User: The target is an anti-sigma factor antagonist from Cyanophyceae: MALAQLFGFLGCIMFVPYRIFRPTTRILSSTSAPDILHWVTQSLEANVACLLLDLQDVMFMDSSGLGALVIASKRVSKVGGRLALCSLSGQARMAVEMSSLDTILEIYDTPQDFLQLFSNQDSAPSPHHDGFFS

The starting antibody Fv, numbered sequentially along each chain, is: VH: EVQLLESGGGLVQPGGSLRLSCAASGFTFSSNAMSWVRQAPGKGLEWVSAINSDGDSTYYADSVKGRFTISRDNSKNTLYLQMNSLRAEDTAVYYCAKSKYDGGILDFWGQGTLVTVSS VL: DIQMTQSPSSLSASVGDRVTITCRASQSVPFKLNWYQQKPGKAPKLLIYAADSLESGVPSRFSGSGSGTDFTLTISSLQPEDFATYYCQQDFNLPLTFGQGTKVEIK

Co-folded model of the target and the binder:
Amino acid sequence: MALAQLFGFLGCIMFVPYRIFRPTTRILSSTSAPDILHWVTQSLEANVACLLLDLQDVMFMDSSGLGALVIASKRVSKVGGRLALCSLSGQARMAVEMSSLDTILEIYDTPQDFLQLFSNQDSAPSPHHDGFFS
Amino acid sequence: EVQLLESGGGLVQPGGSLRLSCAASGFTFSSNAMSWVRQAPGKGLEWVSAINSDGDSTYYADSVKGRFTISRDNSKNTLYLQMNSLRAEDTAVYYCAKSKYDGGILDFWGQGTLVTVSS
Amino acid sequence: DIQMTQSPSSLSASVGDRVTITCRASQSVPFKLNWYQQKPGKAPKLLIYAADSLESGVPSRFSGSGSGTDFTLTISSLQPEDFATYYCQQDFNLPLTFGQGTKVEIK
């Protein structure tokens, strides 16, 4: 295969199954953060460690919400997995940037940007698989 | 009690081929990604190749793409590295390494097998 | 590729000293940074994973810290058996890449 594997944006190392979670809350705070952490834990228990949080419905994020994202990212890293965020906008984006968490969290503009990690990298005889959700 | 046992190293001329094997025991082999990592004499560690737990995704360092093929046989608990078109710069100890989970945390390493490529 | 740069390349220290080794990544690797110990003639051994998690069976005098691009391995009280070369390694992107190593010698 002449897949040139453009460097620098390869995503999930050695993982094929992935999950996407879209919290329906408008505010990511101490009351809604447990849903994200629970979802991460359930996913890791099901041996799915390539995870995307789609934050398109989240309009505000406080310090508890930001802390939960860091905790989630670290939990996934402990099993060799990968946690990414996407669809940050408005005050939620500002909160991440003002806290400099954009330097230690993996962030994409859209779910499609994340999903391209699986499609554009394996155009040869050994194509990647999107995997199955449990 | 995790054990990884590499074999198949030896002396080979440039352009030659070798097949390395890594026999695994003490864990559920089919649940873990595996890697080959090499170390040239007196030098640091260089990742060579990896394969996911069920064997359907393989990955290679640019320095070995097209020349090396990683594979596994989960029924035999064995990892393989087919090395073709060998060059002097491939001279190294080759380690078989297990991922802690299905990622890039290499939590157990075999003792390695030496590959020497020289005329 | 993500380049991993360790500092220092080598050091000498006395038993009981606090030893600090740093690792810098050429781009952010969130918490996906691992530390290995390699003694002469032996395979590497995992010490620290996910930046600061201690591998089972590793003495508590070893610790890791950092995130993003800057990481530190600390040995709080150096022991004679800690004579070894230490490597950092990122597992954020392929290829997996290692630092060049830090050789720790006991005075």
């Amino acid at each position: 295969m002449a897949l040139a594997q453009l460097f620098g944006f390869l995503g999930c190392i050695m993982f094929v199954p992935y999950r996407i979670f879209r919290p329906t809350t408008r505010i990511l705070s101490s009351t809604s953060a447990p849903d994200i952490l629970h979802w991460v834990t359930q996913s890791l228990e099901a041996n799915v460690a390539c995870l995307l949080l789609d934050l398109q419905d989240v309009m505000f994020m406080d310090s508890s919400g930001l802390g939960a994202l860091v905790i989630a990212s670290k939990r996934v890293s402990k099993v060799g997995g990968r946690l990414a965020l996407c669809s940050l906008s408005g005050q939620a984006r500002m909160a991440v940037e003002m806290s400099s968490l954009d330097t230690i969290l993996e962030i994409y503009d859209t779910p499609q940007d994340f999903l391209q990690l699986f499609s554009n990298q394996d155009s040869a005889p050994s194509p990647h698989h999107d995997g199955f959700f449990s | 009690e995790v054990q990884l046992l590499e074999s198949g190293g030896g002396l080979v001329q440039p352009g030659g081929s070798l097949r390395l094997s890594c026999a695994a025991s003490g864990f559920t082999f089919s649940s873990n990604a595996m890697s080959w990592v090499r170390q040239a004499p007196g030098k640091g560690l260089e990742w060579v190749s990896a394969i996911n737990s069920d064997g359907d995704s393989t990955y290679y360092a640019d320095s070995v793409k097209g020349r090396f093929t990683i594979s596994r046989d989960n029924s035999k608990n064995t990892l393989y590295l087919q090395m073709n078109s060998l060059r002097a710069e491939d001279t190294a100890v080759y380690y078989c390494a297990k991922s802690k989970y299905d990622g890039g945390i290499l939590d157990f390493w075999g003792q390695g097998t030496l590959v020497t490529v020289s005329s | 590729d993500i380049q991993m740069t360790q500092s220092p390349s080598s050091l000498s220290a006395s038993v009981g000293d606090r030893v600090t080794i740093t690792c810098r990544a050429s781009q952010s690797v969130p918490f996906k940074l691992n530390w290995y110990q390699q003694k002469p003639g032996k395979a590497p051994k995992l010490l620290i994973y996910a930046a600061d998690s201690l591998e089972s069976g590793v003495p508590s005098r070893f610790s890791g810290s950092g995130s993003g691009t800057d990481f530190t391995l600390t040995i709080s009280s150096l022991q004679p058996e800690d004579f070894a070369t230490y490597y950092c390694q990122q597992d954020f992107n392929l290829p997996l890449t290692f630092g060049q190593g830090t050789k720790v010698e006991i005075k």

Advisor: All structures and effects described here are computed predictions, not measurements.

User: Light-chain Phe31 lies against target Val70, Ser73 and Lys74. What's your verdict on Phe31His?

Advisor: Very unfavourable; predicted binding drops sharply. The pose shifts, and histidine keeps only Lys74. A smaller, more polar ring probably covers this helical patch poorly.

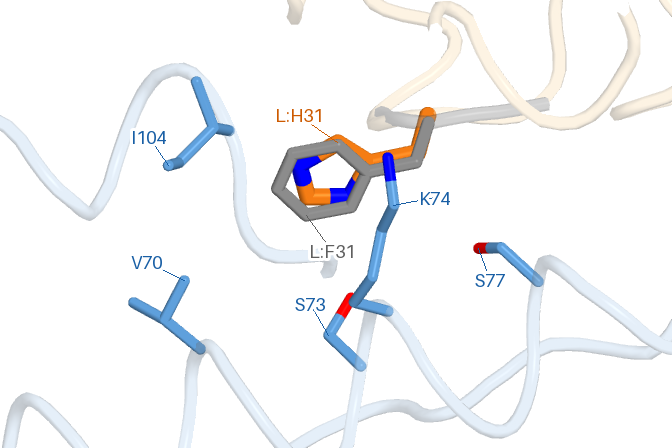
Light-chain Phe31His near target Val70, Ser73 and Lys74, with the old side chain gray, the new one orange and target residues blue. Here and below, any dashes link polar atoms that lie close in one sampled model; some don't hold up in repeat predictions, and the text doesn't count them.

User: Light-chain Phe92 rests on target Arg82 and Glu106, and its backbone hydrogen-bonds to Arg82. Does Phe92Asn make the binder stickier?

Advisor: No, it is predicted to be less sticky. The binder moves, and asparagine merely grazes target Phe9. The ring's broad face likely suits the long side chains of Arg82 and Glu106 better than a short amide does.

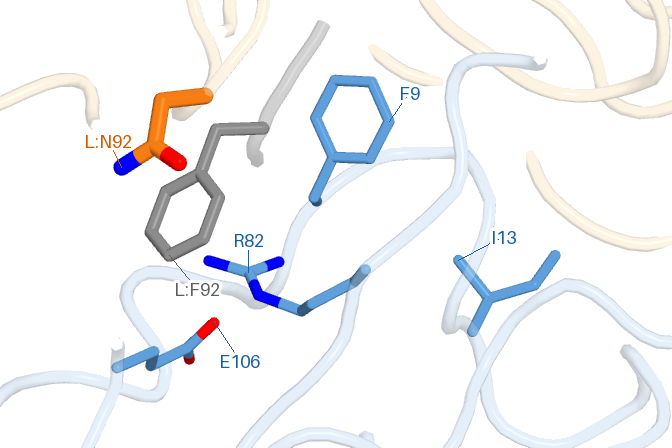
Light-chain Phe92Asn with target Phe9, Arg82 and Glu106.

User: Light-chain Ala50 sits against target Ser77 and Lys78. What's the likely effect of Ala50Gln?

Advisor: Likely a large loss in binding. Glutamine keeps both neighbours and hydrogen-bonds to Ser77, but the pose changes: light-chain Phe31 loses target Val70, and light-chain Tyr49 loses Lys78. The extra length seems to cost more than the bond repays.

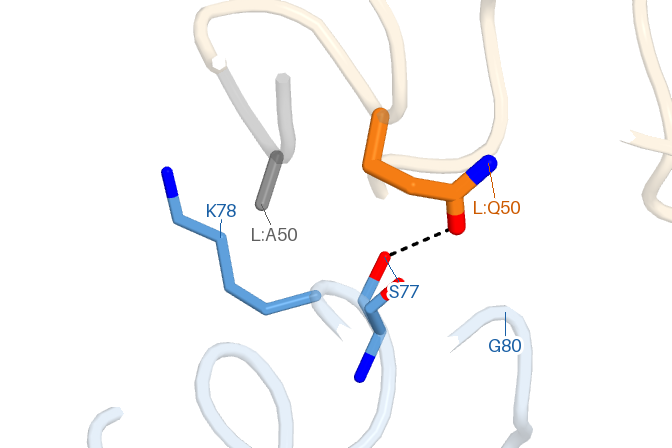
Light-chain Ala50Gln with target Ser77, Lys78 and Gly80.

User: At that same spot by target Ser77 and Lys78, does light-chain Ala50Ile do anything to binding?

Advisor: Yes, it greatly weakens predicted binding, and no reliable pose emerges. With both polar and hydrophobic replacements faring badly, size is the probable problem.

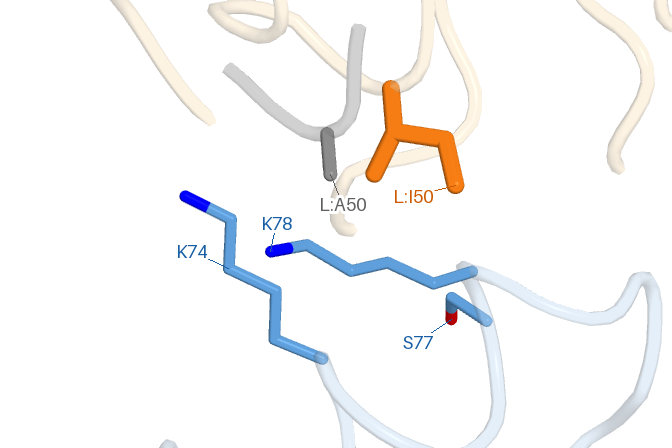
Light-chain Ala50Ile with target Lys74, Ser77 and Lys78.

User: The next variant pairs light-chain Ala50Gln with light-chain Asp91Ile, where the aspartate skims target Gly80. Tell me if that compromises binding.

Advisor: Yes, severely in the prediction, which leaves the binder's placement uncertain. Ala50Gln is already costly alone, so this says little about Asp91Ile.

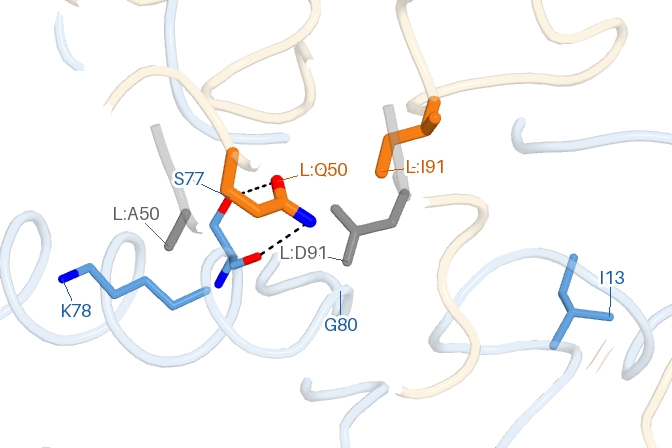
Light-chain Ala50Gln and Asp91Ile with target Ser77, Lys78 and Gly80.

User: Heavy-chain Ile105 contacts target Gly80, while light-chain Leu96 has no consistent target partner. How do you rate Ile105Pro with Leu96His?

Advisor: Very unfavourable; predicted binding falls steeply, without a dependable pose. Proline may distort CDR-H3, or histidine may sit badly between the chains, but their effects can't be separated.

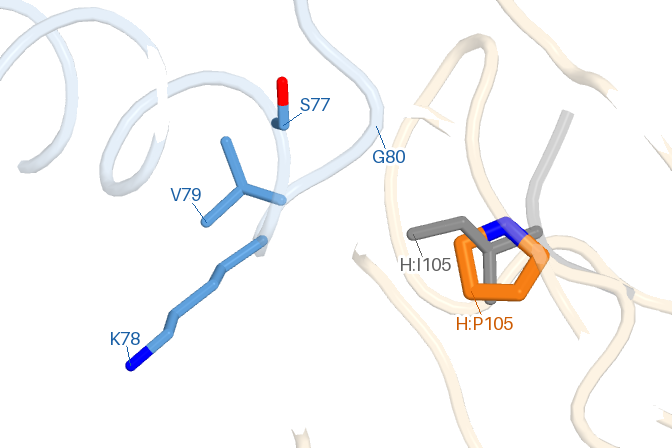
Heavy-chain Ile105Pro, overlaid on the parent's pose, with target Lys78, Val79 and Gly80.

User: Light-chain Pro30 leans on target Ile104. Is the binder stickier with Pro30Gly?

Advisor: Yes, it is predicted to be stickier, and this variant becomes the parent. Glycine hardly reaches Ile104, so direct contact doesn't explain the gain. A more flexible CDR-L1 may let neighbouring residues settle better.

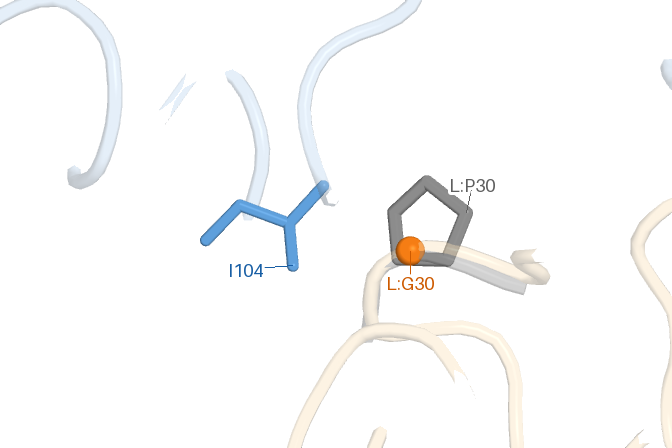
Light-chain Pro30Gly beside target Ile104.

User: Heavy-chain Tyr59 touches target Ile13, and heavy-chain Gly103 brushes target Met14, Val79 and Gly80. What would you expect from Tyr59Trp plus Gly103Leu?

Advisor: Likely a large loss in binding, with no trustworthy structure. Both swaps add bulk near the target's Ile13–Met14 loop, so crowding is plausible, though neither can be singled out.

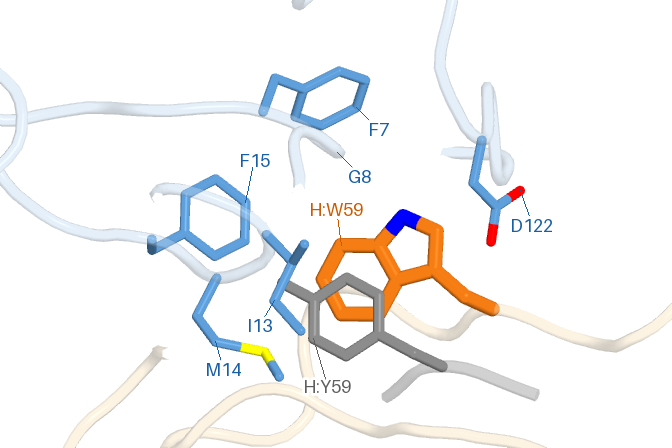
Heavy-chain Tyr59Trp with target Ile13, Met14 and Phe15.

User: In the parent, heavy-chain Asp102 lies against target Met14. Does Asp102Asn affect binding at all?

Advisor: Yes, predicted binding is much weaker. Asparagine still meets Met14, but the binder repositions and light-chain Ala50 loses target Ser77. The two side chains are similar in shape, so the charge may matter, although the contacts don't show why.

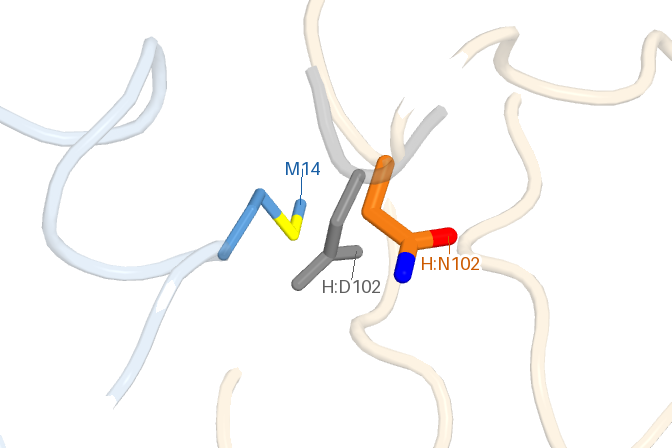
Heavy-chain Asp102Asn by target Met14, with the parent overlaid on the variant's pose.

User: Heavy-chain Gly104 grazes target Ile13 and Met14, and light-chain Ser53 grazes target Lys78. Tell me if Gly104Asn with Ser53Gly hurts binding.

Advisor: No, predicted binding is about unchanged, and the parent stays. Asparagine hydrogen-bonds to the backbone of target Gly11, the new glycine remains marginal to Lys78, and light-chain Asp52 gains a salt bridge to that lysine. These additions may be too exposed to matter, or the swaps may offset each other.

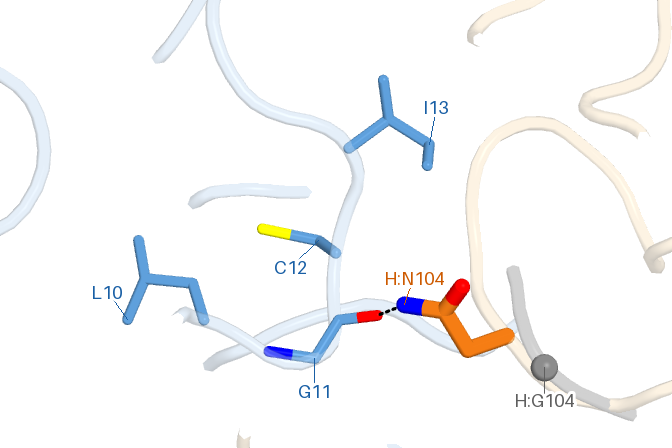
Heavy-chain Gly104Asn with target Gly11, Cys12 and Ile13.

User: Take heavy-chain Gly104Phe, at that same site, together with light-chain Phe31His, where the parent's ring spans target Val70, Ser73, Lys74 and Ile104. What's the verdict?

Advisor: Strongly unfavourable; predicted binding goes down and the pose is unresolved. Phe31His could account for that by itself, so the effect of Gly104Phe remains unknown.

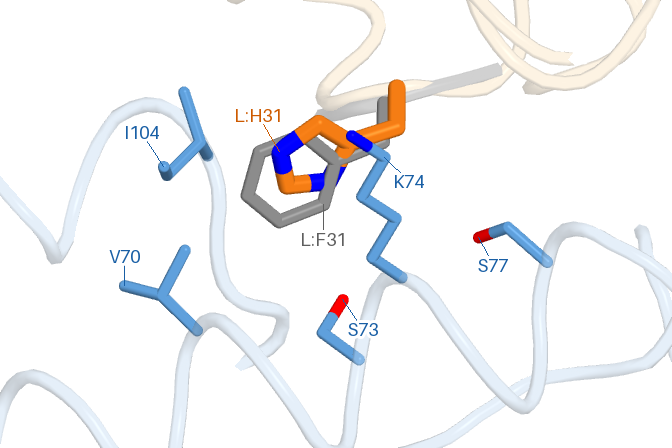
Light-chain Phe31His with target Val70, Ser73, Lys74 and Ile104.

User: Heavy-chain Ala33 makes only glancing contact with target Met14. Does Ala33Val make it stickier?

Advisor: No, the prediction is less sticky. Valine just brushes target Ile13, and heavy-chain Asp102 loses Met14. The branched side chain may intrude on the space that receives the methionine.

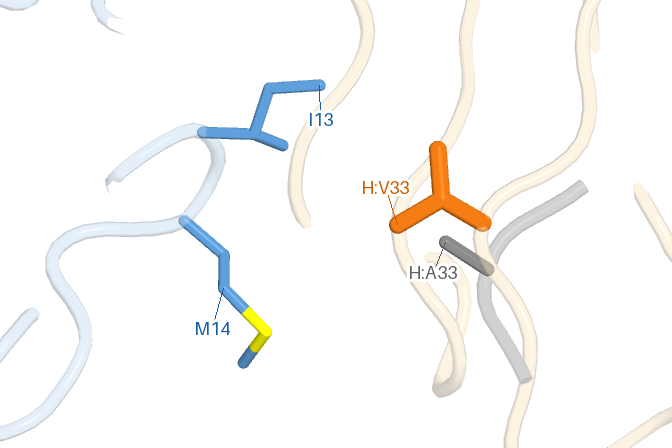
Heavy-chain Ala33Val with target Ile13 and Met14.

User: Light-chain Ser53 is at the fringe of target Lys78. What is Ser53Val likely to do?

Advisor: Likely a large loss in binding. Valine presses more closely on Lys78, but the pose shifts, with light-chain Gln27 picking up target Phe7 and heavy-chain Asn52 losing target Met14. Since the variant with glycine here holds steady, added bulk may be what displaces the binder.

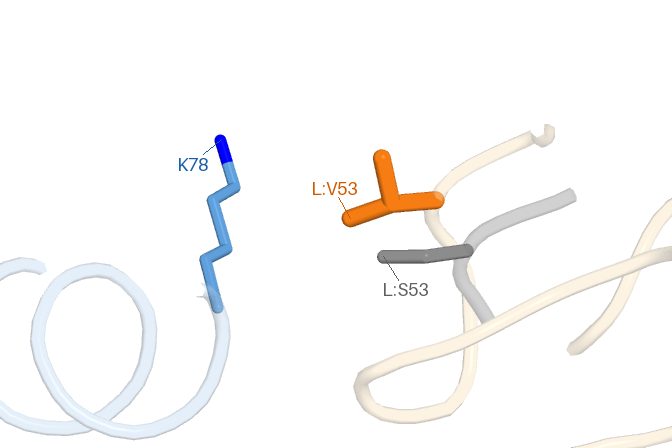
Light-chain Ser53Val beside target Lys78.

User: Light-chain Lys32 hydrogen-bonds to the backbone of target Gly80 and Gly81. Does Lys32Glu, combined with light-chain Ser53His next to target Lys78, change binding?

Advisor: Yes, it greatly weakens predicted binding, and no convincing pose remains. Glutamate cannot donate hydrogen bonds to backbone carbonyls as lysine can, and histidine enlarges position 53. Either could be responsible.

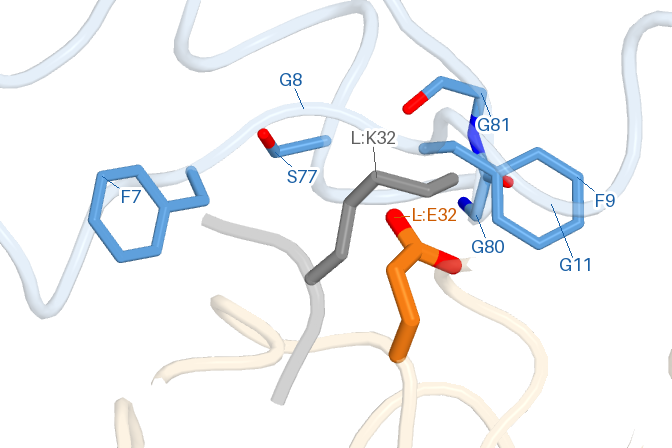
Light-chain Lys32Glu with target Ser77, Gly80 and Gly81.

User: Heavy-chain Tyr101 rests against target Val79. Tell me whether Tyr101Leu compromises binding.

Advisor: It doesn't; it strengthens predicted binding, and this variant is the new parent. Leucine keeps Val79 and also reaches target Phe15. A compact, nonpolar side chain probably fits between those hydrophobic residues better than tyrosine.

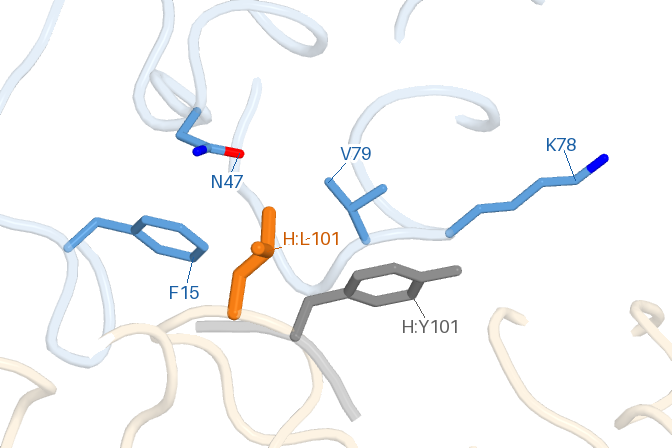
Heavy-chain Tyr101Leu with target Phe15, Lys78 and Val79.

User: Light-chain Ser28 hydrogen-bonds to the backbone of target Thr103, and light-chain Leu96 skims target Ile13. How do you judge Ser28Gln with Leu96Tyr?

Advisor: Favourable; predicted binding goes up, and both swaps enter the parent. Glutamine lies along target Thr103 and Ile104 and bonds to the backbone of target Leu105, while tyrosine only grazes target Met14. Heavy-chain Tyr59 gains a hydrogen bond to the Ile13 backbone and light-chain Leu94 meets target Cys12, though heavy-chain Asp102 loses Met14. Glutamine's reach or a reseating of the target loop could explain the gain, so neither swap gets sole credit.

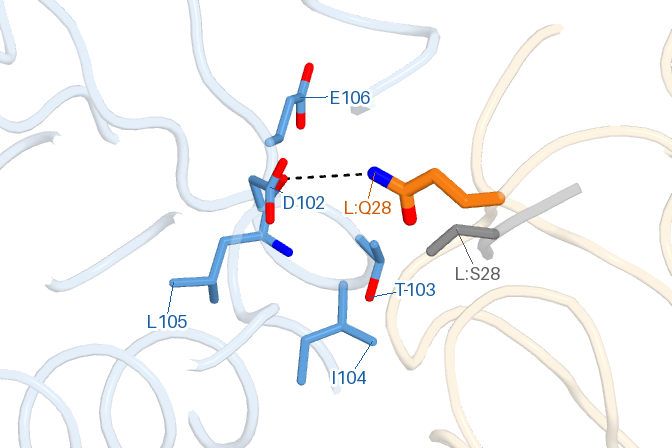
Light-chain Ser28Gln with target Thr103, Ile104 and Leu105.

User: In this parent, light-chain Phe31 covers target Val70, Ser73 and Lys74. Does Phe31His make the binder stickier here?

Advisor: No, it is predicted to be far less sticky, so the parent stands. Histidine again holds only Lys74. Light-chain Gln28 gains a bond to the backbone of target Thr103 and light-chain Asn93 meets target Gly11, but heavy-chain Tyr59 loses both its bond to target Ile13 and its contact with target Met14. The repeated loss suggests this patch needs phenylalanine's nonpolar face.

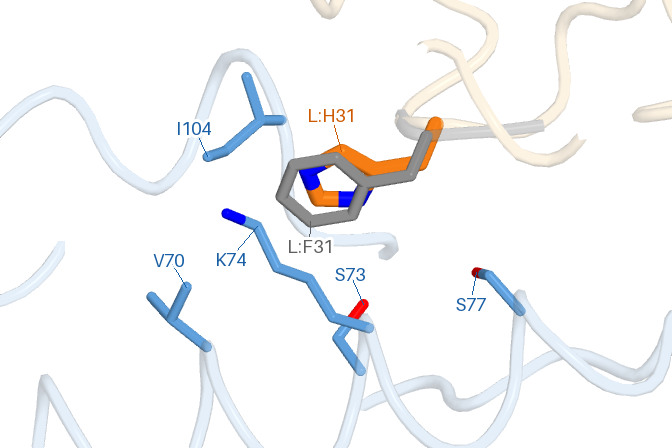
Light-chain Phe31His with target Val70, Ser73 and Lys74.

User: Which design is best overall?

Advisor: The one carrying heavy-chain Tyr101Leu and light-chain Ser28Gln, Pro30Gly and Leu96Tyr. Its modelled interface is confident, and it is predicted to bind far better than the starting design: VH: EVQLLESGGGLVQPGGSLRLSCAASGFTFSSNAMSWVRQAPGKGLEWVSAINSDGDSTYYADSVKGRFTISRDNSKNTLYLQMNSLRAEDTAVYYCAKSKLDGGILDFWGQGTLVTVSS VL: DIQMTQSPSSLSASVGDRVTITCRASQQVGFKLNWYQQKPGKAPKLLIYAADSLESGVPSRFSGSGSGTDFTLTISSLQPEDFATYYCQQDFNLPYTFGQGTKVEIK

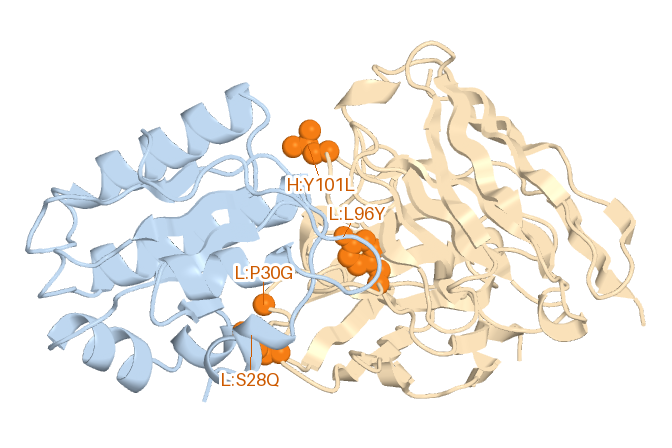
The final complex, with the target pale blue, the binder pale orange and side chains that differ from the start as orange spheres.

User: What does this target want from a binder?

Advisor: Along the target helix from Val70 to Val79, the predictions favor phenylalanine at light-chain 31, small residues at light-chain 50 and 53, and leucine over tyrosine at heavy-chain 101. Light-chain Asp52 pairs with target Lys74, and light-chain Lys32 bonds to the backbone of target Gly81, although neither is tested alone.

Around target Arg82 and Thr103 to Glu106, they favor phenylalanine at light-chain 92 and glycine at light-chain 30. Glutamine at light-chain 28 is supported only together with tyrosine at light-chain 96.

At the target loop from Cys12 to Val16, heavy-chain Asn52 and Tyr59 and light-chain Leu94 supply packing and hydrogen bonds to the backbone. Here the predictions favor keeping alanine at heavy-chain 33 and aspartate at heavy-chain 102.

They argue against polar replacements for the two light-chain phenylalanines, against neutralising heavy-chain Asp102, and against added bulk facing target Ser77, Lys78 or Met14 at the small positions above, even when it brings a new hydrogen bond or closer contact.